Engineer: The target is CheY chemotaxis protein, or a CheY-like receiver domain, from Cyclonatronum: MRFEVLVIDDDQITLMLHKTLVSRAGLHNDAKKFLNGKLALDHIIENDADDIAYLALLDINMPVMDGWGFMDGYLAANLKSKLYVVMITSSVDNPDRERAESYPMVIDYFTKPVVKEQVAKLSEHEAIKPLLSA

The starting nanobody is: QVQLVESGGGLVQAGGSLRLSCAASGFTGPIHYAAWYRQAPGKEREWVAAITVDNGNTKYADSVKGRFTISRDNAKNTVYLQMNSLKPEDTAVYYCYVVSKSGYWGQGTQVTVSA

Here is the predicted structure of the unmutated complex.
């Protein structure tokens, strides 16, 4: 099973920080950066296969296609790949958390700023752990 | 406000054809992806076909490959499903699903295929 980490956020600085954090936490050495949901979804669709899994660190509010649109588009395309999503937001409490939990691919929800410990704990998640040992 | 209106359903004999339409209005940005789903009585909703609107690339469920064709008319903001060689197992409510900034469902149109 091939494994890719996607960092998806409309802020270039945040993309670099999250990519660096993913590497420093030992989760992946080459996370791919995307400025909006459409660019990330295009990547997944173009490379769709039954032997690849994605972990997306997904911002909610973005132009062109937001975090909801990204997940909705993935479902609409009925892809063969596996997708796991960690939703990332600047809000402490909001109804977006409840909405995110209704999506089957969502495995966690982080508030900014994201820290190394949060990302490192993903390596123990039952869906992610098998992808790291490959 | 966003609206999706499906039409073109109805009763048809096995071997016949129907063309479904999904007319989209009220979107403030482009439609990126569209799909058709169906739900037969007592069954889970299942994916049928999808189209990437920008480039026209299509995908189909194995059960409909070679019989169904998804297409779009960007000028009319309309997505189509041409259904040929219909079988009784194609009987279902067909739903349009469209992704722009976010995803939106239509209310569905009934397709009934008699033996």
């Amino acid at each position: 099973m091939r494994f890719e980490v996607l960092v998806i956020d409309d802020d270039q600085i945040t993309l670099m920080l999250h990519k660096t954090l993913v590497s420093r936490a030992g989760l992946h050495n080459d996370a791919k950066k995307f400025l909006n949901g459409k660019l990330a979804l295009d990547h997944i669709i173009e490379n769709d296969a039954d032997d690849i899994a994605y972990l997306a660190l997904l911002d909610i509010n973005m132009p062109v296609m937001d975090g909801w649109g990204f997940m909705d588009g993935y479902l609409a395309a009925n892809l063969k790949s596996k997708l796991y999503v960690v939703m990332i937001t600047s809000s402490v409490d909001n109804p977006d958390r409840e909405r995110a939990e209704s999506y089957p691919m969502v495995i966690d929800y982080f508030t900014k700023p994201v820290v190394k410990e949060q990302v490192a704990k993903l390596s123990e998640h039952e869906a992610i752990k098998p992808l790291l040992s490959a | 406000q966003v609206q999706l209106v499906e039409s073109g359903g109805g009763l048809v004999q096995a071997g016949g054809s129907l063309r479904l339409s999904c007319a989209a209005s009220g979107f403030t940005g482009p439609i990126h992806y569209a799909a058709w789903y169906r739900q037969a009585p007592g069954k889970e909703r299942e994916w049928v076909a999808a189209i990437t609107v920008d480039n026209g690339n299509t995908k189909y469920a194995d059960s409909v490959k070679g019989r169904f064709t998804i297409s779009r008319d960007n000028a009319k903001n309309t997505v189509y499903l041409q259904m040929n060689s219909l079988k009784p197992e194609d009987t279902a409510v067909y739903y349009c699903y469209v992704v722009s900034k976010s995803g939106y469902w239509g209310q569905g149109t009934q397709v009934t295929v008699s033996a």

Analyst: All structures and outcomes here are computational predictions, assessed where the two proteins meet, rather than measurements.

Engineer: Numbering sequentially along each chain, the first round makes Y33L and K101D in the binder. What happens?

Analyst: Y33, in CDR1, rests against target L41, I45 and M65 and hydrogen-bonds to D42, while K101, in CDR3, lies against target D66. The pair gives a predicted loss, with no reliable pose to show new contacts. Removing the hydroxyl or putting an acid near D66 could be responsible.

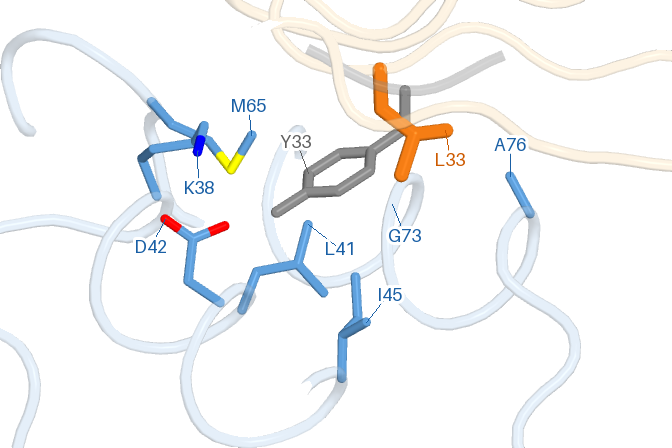
Y33L is shown with the old side chain gray, the new one orange, and target residues including L41, D42, I45 and M65 blue. These views use one predicted model apiece and draw its polar contacts as dashes; the text goes by what most predictions agree on, which may be fewer bonds.

Engineer: What about Y97E with S102T, both in CDR3?

Analyst: Y97 hydrogen-bonds to target D72 and contacts D72 and A76, and S102 hydrogen-bonds to target D66. These mutations are predicted to diminish binding greatly. The new arrangement is uncertain, though glutamate beside D72 plausibly brings repulsion.

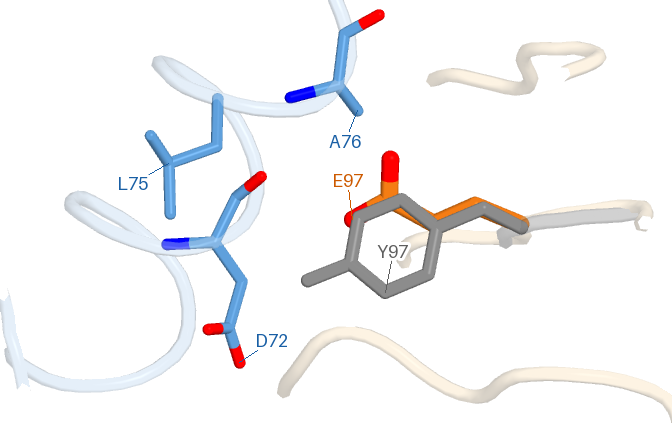
Y97E is overlaid on the earlier pose, beside target D72, L75 and A76.

Engineer: How does D54G fare?

Analyst: D54, in CDR2, forms a salt bridge with target K38. Replacing it brings a predicted loss. The variant cannot be placed with confidence, but glycine has no charge to pair with the lysine, which likely matters.

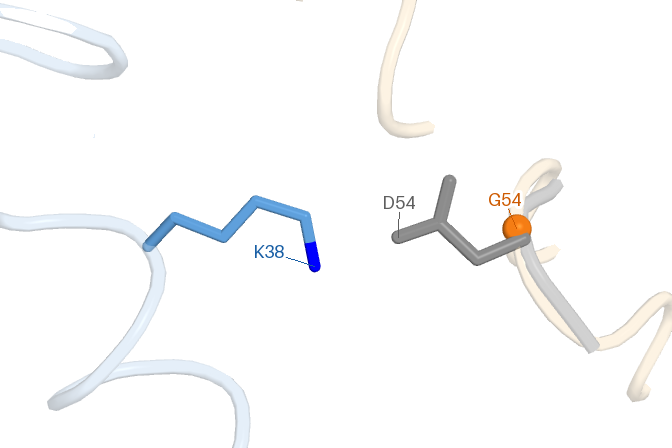
D54G is shown with target K38.

Engineer: And Y97H together with V99G?

Analyst: Y97 meets target D72 and A76, and V99 nestles against G69, D72 and G73 on the same target helix. The predicted loss is large, and no dependable pose emerges. Both replacements are smaller and may leave that helix poorly covered, although their effects cannot be separated.

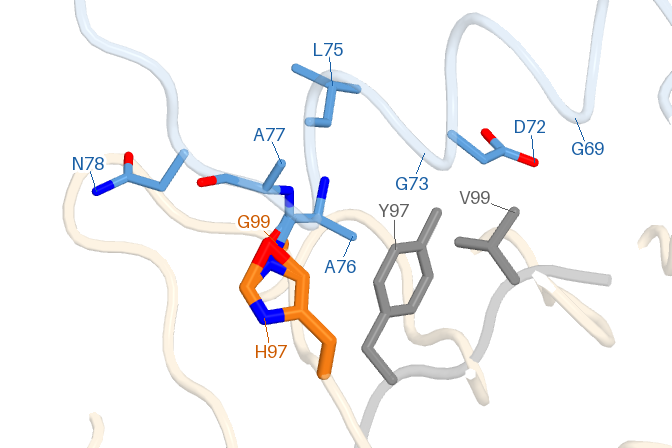
Y97H and V99G appear with target residues including G69, D72, G73 and A76.

Engineer: What comes of T52I and K101Q?

Analyst: T52, in CDR2, has no consistent contact with the target, while K101 leans on target D66. Together they are predicted to diminish binding. The new contacts are unresolved. Losing a positive charge near D66 might hurt, or isoleucine might disturb CDR2.

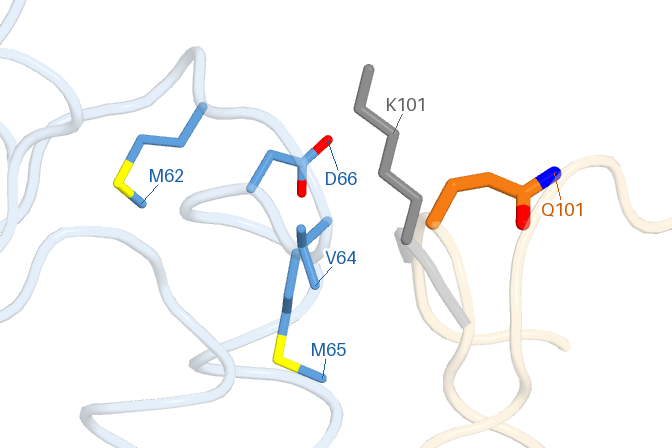
K101Q is superimposed on the earlier pose, near target M62, V64, M65 and D66.

Engineer: Suppose the mutations are V99M and S100L.

Analyst: V99 sits against target G69, D72 and G73, whereas S100 only grazes target V64 and M65. This round gives a large predicted loss, without a trustworthy pose. Glycines let a partner come close to a helix, so valine may fit where the longer methionine cannot, but the leucine could also be responsible.

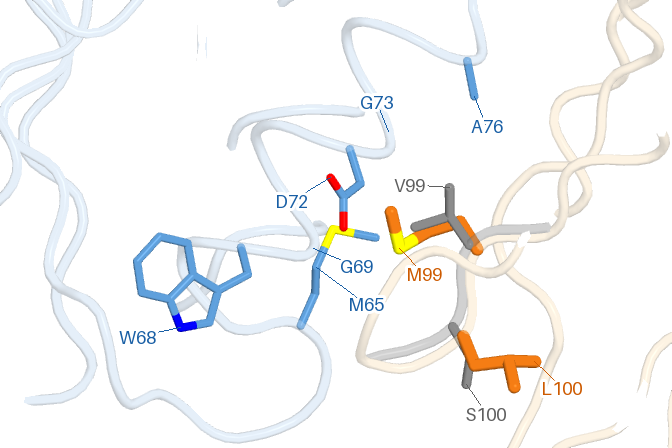
V99M and S100L are laid over the earlier pose, with target M65, G69, D72 and G73 among the residues drawn.

Engineer: What does Y33G do alone?

Analyst: It removes the side chain touching target L41, D42, I45 and M65, and is predicted to diminish binding sharply. No clear pose results. Glycine probably leaves a hydrophobic surface uncovered and may loosen CDR1. The starting sequence remains the working design.

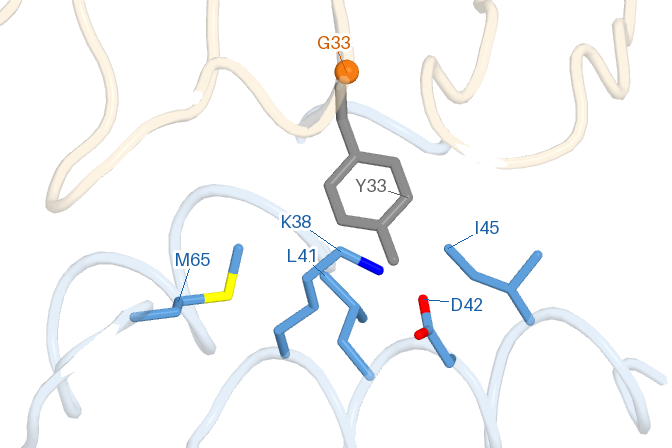
Y33G is placed on the earlier pose, facing target K38, L41, D42, I45 and M65.

Engineer: How about S100E with K101V?

Analyst: S100 brushes target V64 and M65, and K101 contacts target D66. A large predicted loss follows. The geometry is uncertain, but adding an acid and removing a base makes the loop more negative, which may suit the acidic surface around D66 poorly.

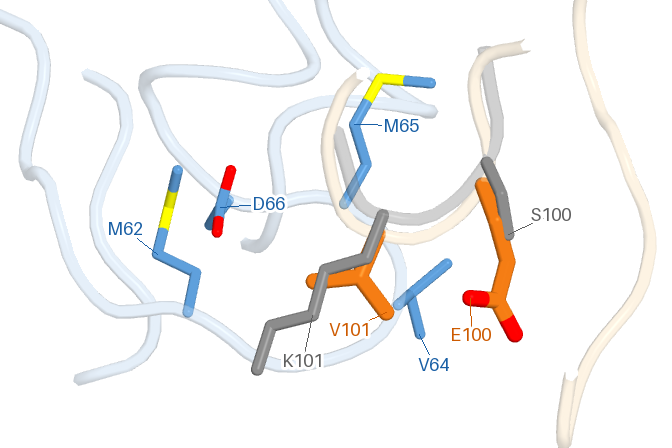
S100E and K101V are drawn with target M62, V64, M65 and D66.

Engineer: What does Y33I do alone?

Analyst: Here too the tyrosine starts against target L41, I45 and M65, hydrogen-bonded to D42. The result is a large predicted gain, and Y33I enters the working design. I33 contacts target G73 and A76, while binder Y37 loses its hydrogen bond to the backbone of target L75. A compact, beta-branched hydrophobic side chain may let the binder settle differently against that helix. Glycine offers no such surface, and leucine has a different shape, though its result is confounded by K101D.

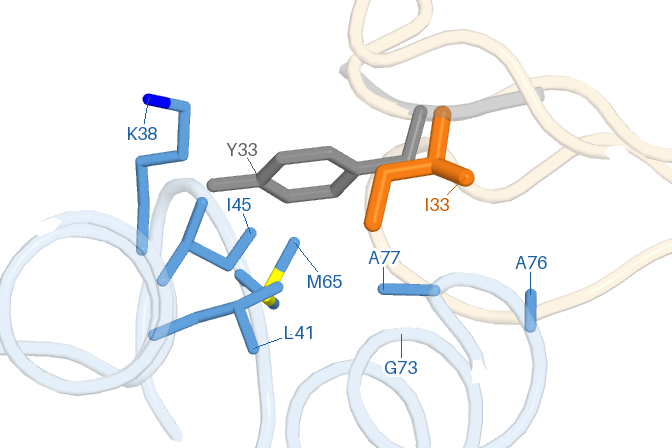
Y33I is shown among target residues including L41, I45, M65, G73 and A76.

Engineer: From that design, what follows from S100Y and G103K?

Analyst: S100 has only a glancing contact with target V64 and M65 in the starting model, and the backbone of binder G103 hydrogen-bonds to target D72. The pair is predicted to diminish binding substantially. With no convincing pose, I can only infer that the added bulk crowds the interface or reshapes CDR3.

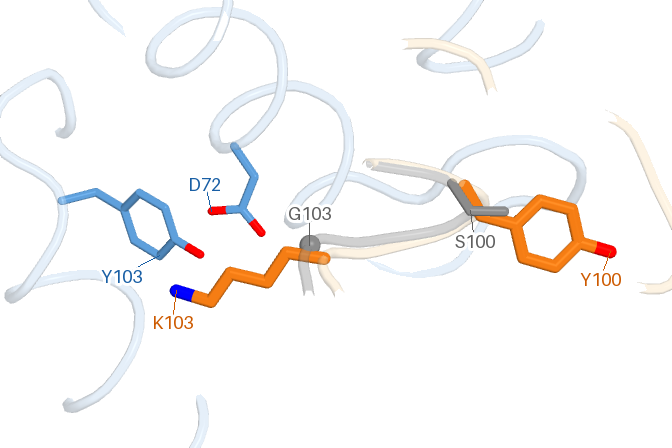
The binder's G103K and S100Y appear with the target's D72 and Y103.

Engineer: And Y97E by itself?

Analyst: Y97 lies against target D72 and A76, and the mutation produces a large predicted loss. The new contacts cannot be assigned, but glutamate is unfavorable here even without S102T. It likely gives up the ring's packing while bringing a negative charge toward D72.

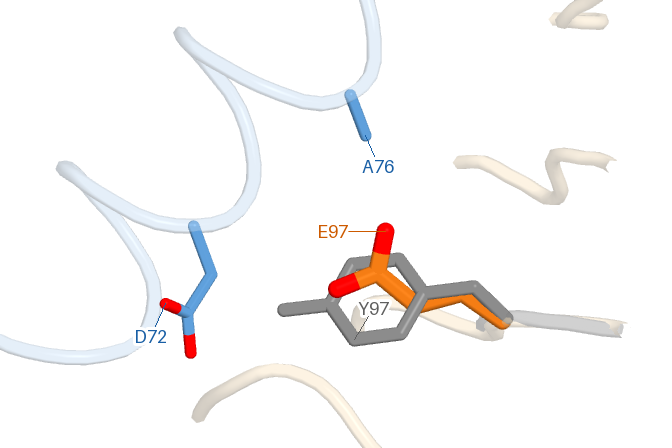
Y97E is overlaid on the earlier pose, next to target D72 and A76.

Engineer: What is the effect of S102R?

Analyst: In the working design, S102 only skims target D66, W68, G69 and D72. Arginine is predicted to boost binding greatly and is carried forward. R102 forms a salt bridge with target D66 and rests on W68, so its reach and charge probably both help. These apparently outweigh a nearby like charge, target R99, and the loss of binder Y97's packing against target D72.

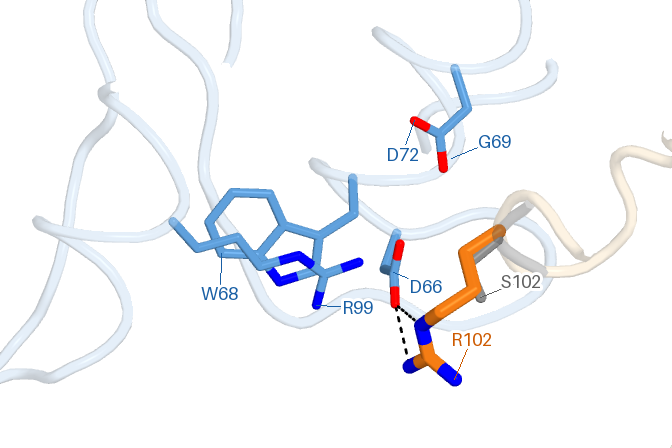
S102R is shown with target D66, W68, G69, D72 and R99.

Engineer: Then what happens with R102G?

Analyst: R102 pairs with target D66 and lies against W68, close to target R99. Swapping it brings a large predicted loss, so arginine stays. G102 makes only faint contact with target D66, G69 and D72. Binder I33 picks up target L41, but that seemingly cannot replace the salt bridge and tryptophan contact.

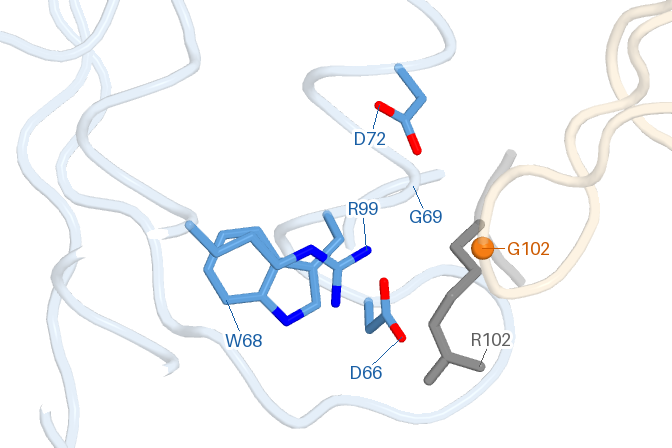
R102G is shown with target D66, W68, G69, D72 and R99.

Engineer: How do G29Y and H32Y fare in CDR1?

Analyst: G29 has no stable target contact, and H32 touches target K38 and M65. The pair yields a predicted gain, and both join the working design. Y29 reaches target V64, while Y32 keeps K38 and M65 and adds V64. The rings probably cover this hydrophobic stretch of loop more fully, though neither mutation can be credited alone.

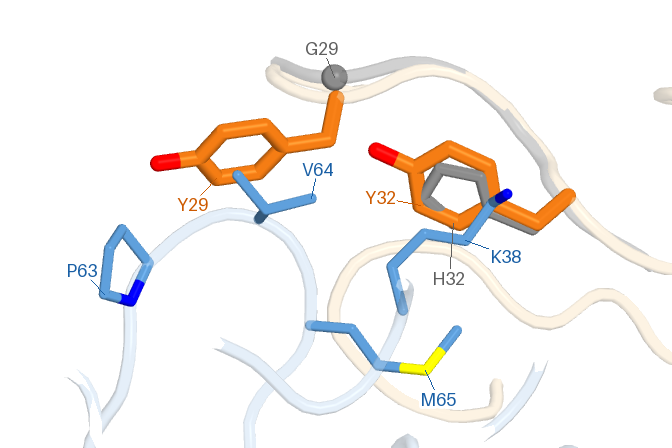
G29Y and H32Y are drawn with target K38, P63, V64 and M65.

Engineer: What about A35L?

Analyst: A35 makes light contact with target A76. Leucine is predicted to diminish binding severely. L35 does press against A76, but binder W47 loses its hydrogen bond to that residue's backbone and its contact with target N78, and binder Y32 loses target V64. The extra bulk probably pushes the partners out of alignment.

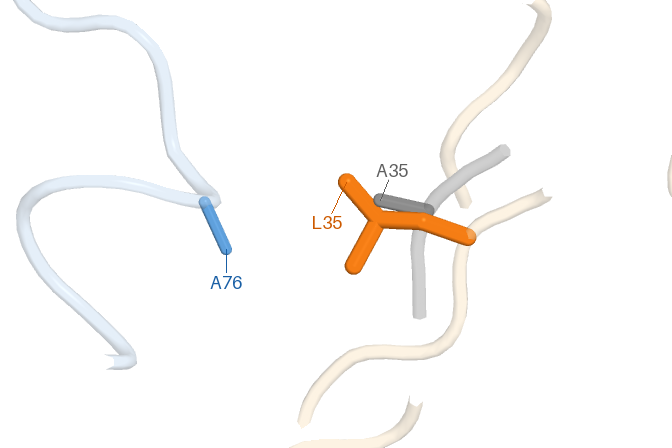
A35L is shown beside target A76.

Engineer: Which design comes out best overall?

Analyst: It carries G29Y, H32Y, Y33I and S102R, with a confidently modelled interface and a large predicted gain over the start: QVQLVESGGGLVQAGGSLRLSCAASGFTYPIYIAAWYRQAPGKEREWVAAITVDNGNTKYADSVKGRFTISRDNAKNTVYLQMNSLKPEDTAVYYCYVVSKRGYWGQGTQVTVSA

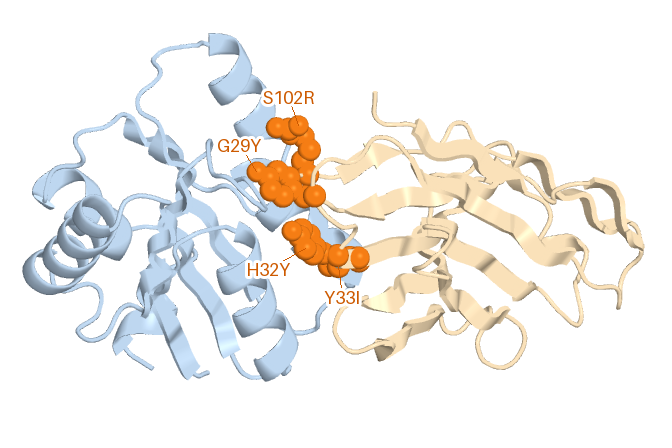
The whole final complex has the target in pale blue and the binder in pale orange, with side chains that differ from the start as orange spheres.

Engineer: So what does this target want from a binder?

Analyst: The predictions favor close hydrophobic packing on the target helix spanning G69 to A76, supplied by compact, branched I33 and V99 and aromatic Y97. They also favor a long, positive side chain at binder position 102, where arginine meets target D66 and W68, and tyrosines at 29 and 32, as a pair, over target V64 and M65.

Around these, the preferred design keeps salt bridges from binder D54 to target K38 and from binder K59 to target D48. Binder W47 holds target A76 and N78, while the backbones of binder K101 and G103 hydrogen-bond to target D66 and D72, respectively.

In the binder, the predictions disfavor glycine at 33, 54 or 102, glutamate at 97, and leucine's bulk at 35. Enlarging S100 or replacing V99, K101 or G103 also looks unpromising, although that evidence comes only from paired mutations.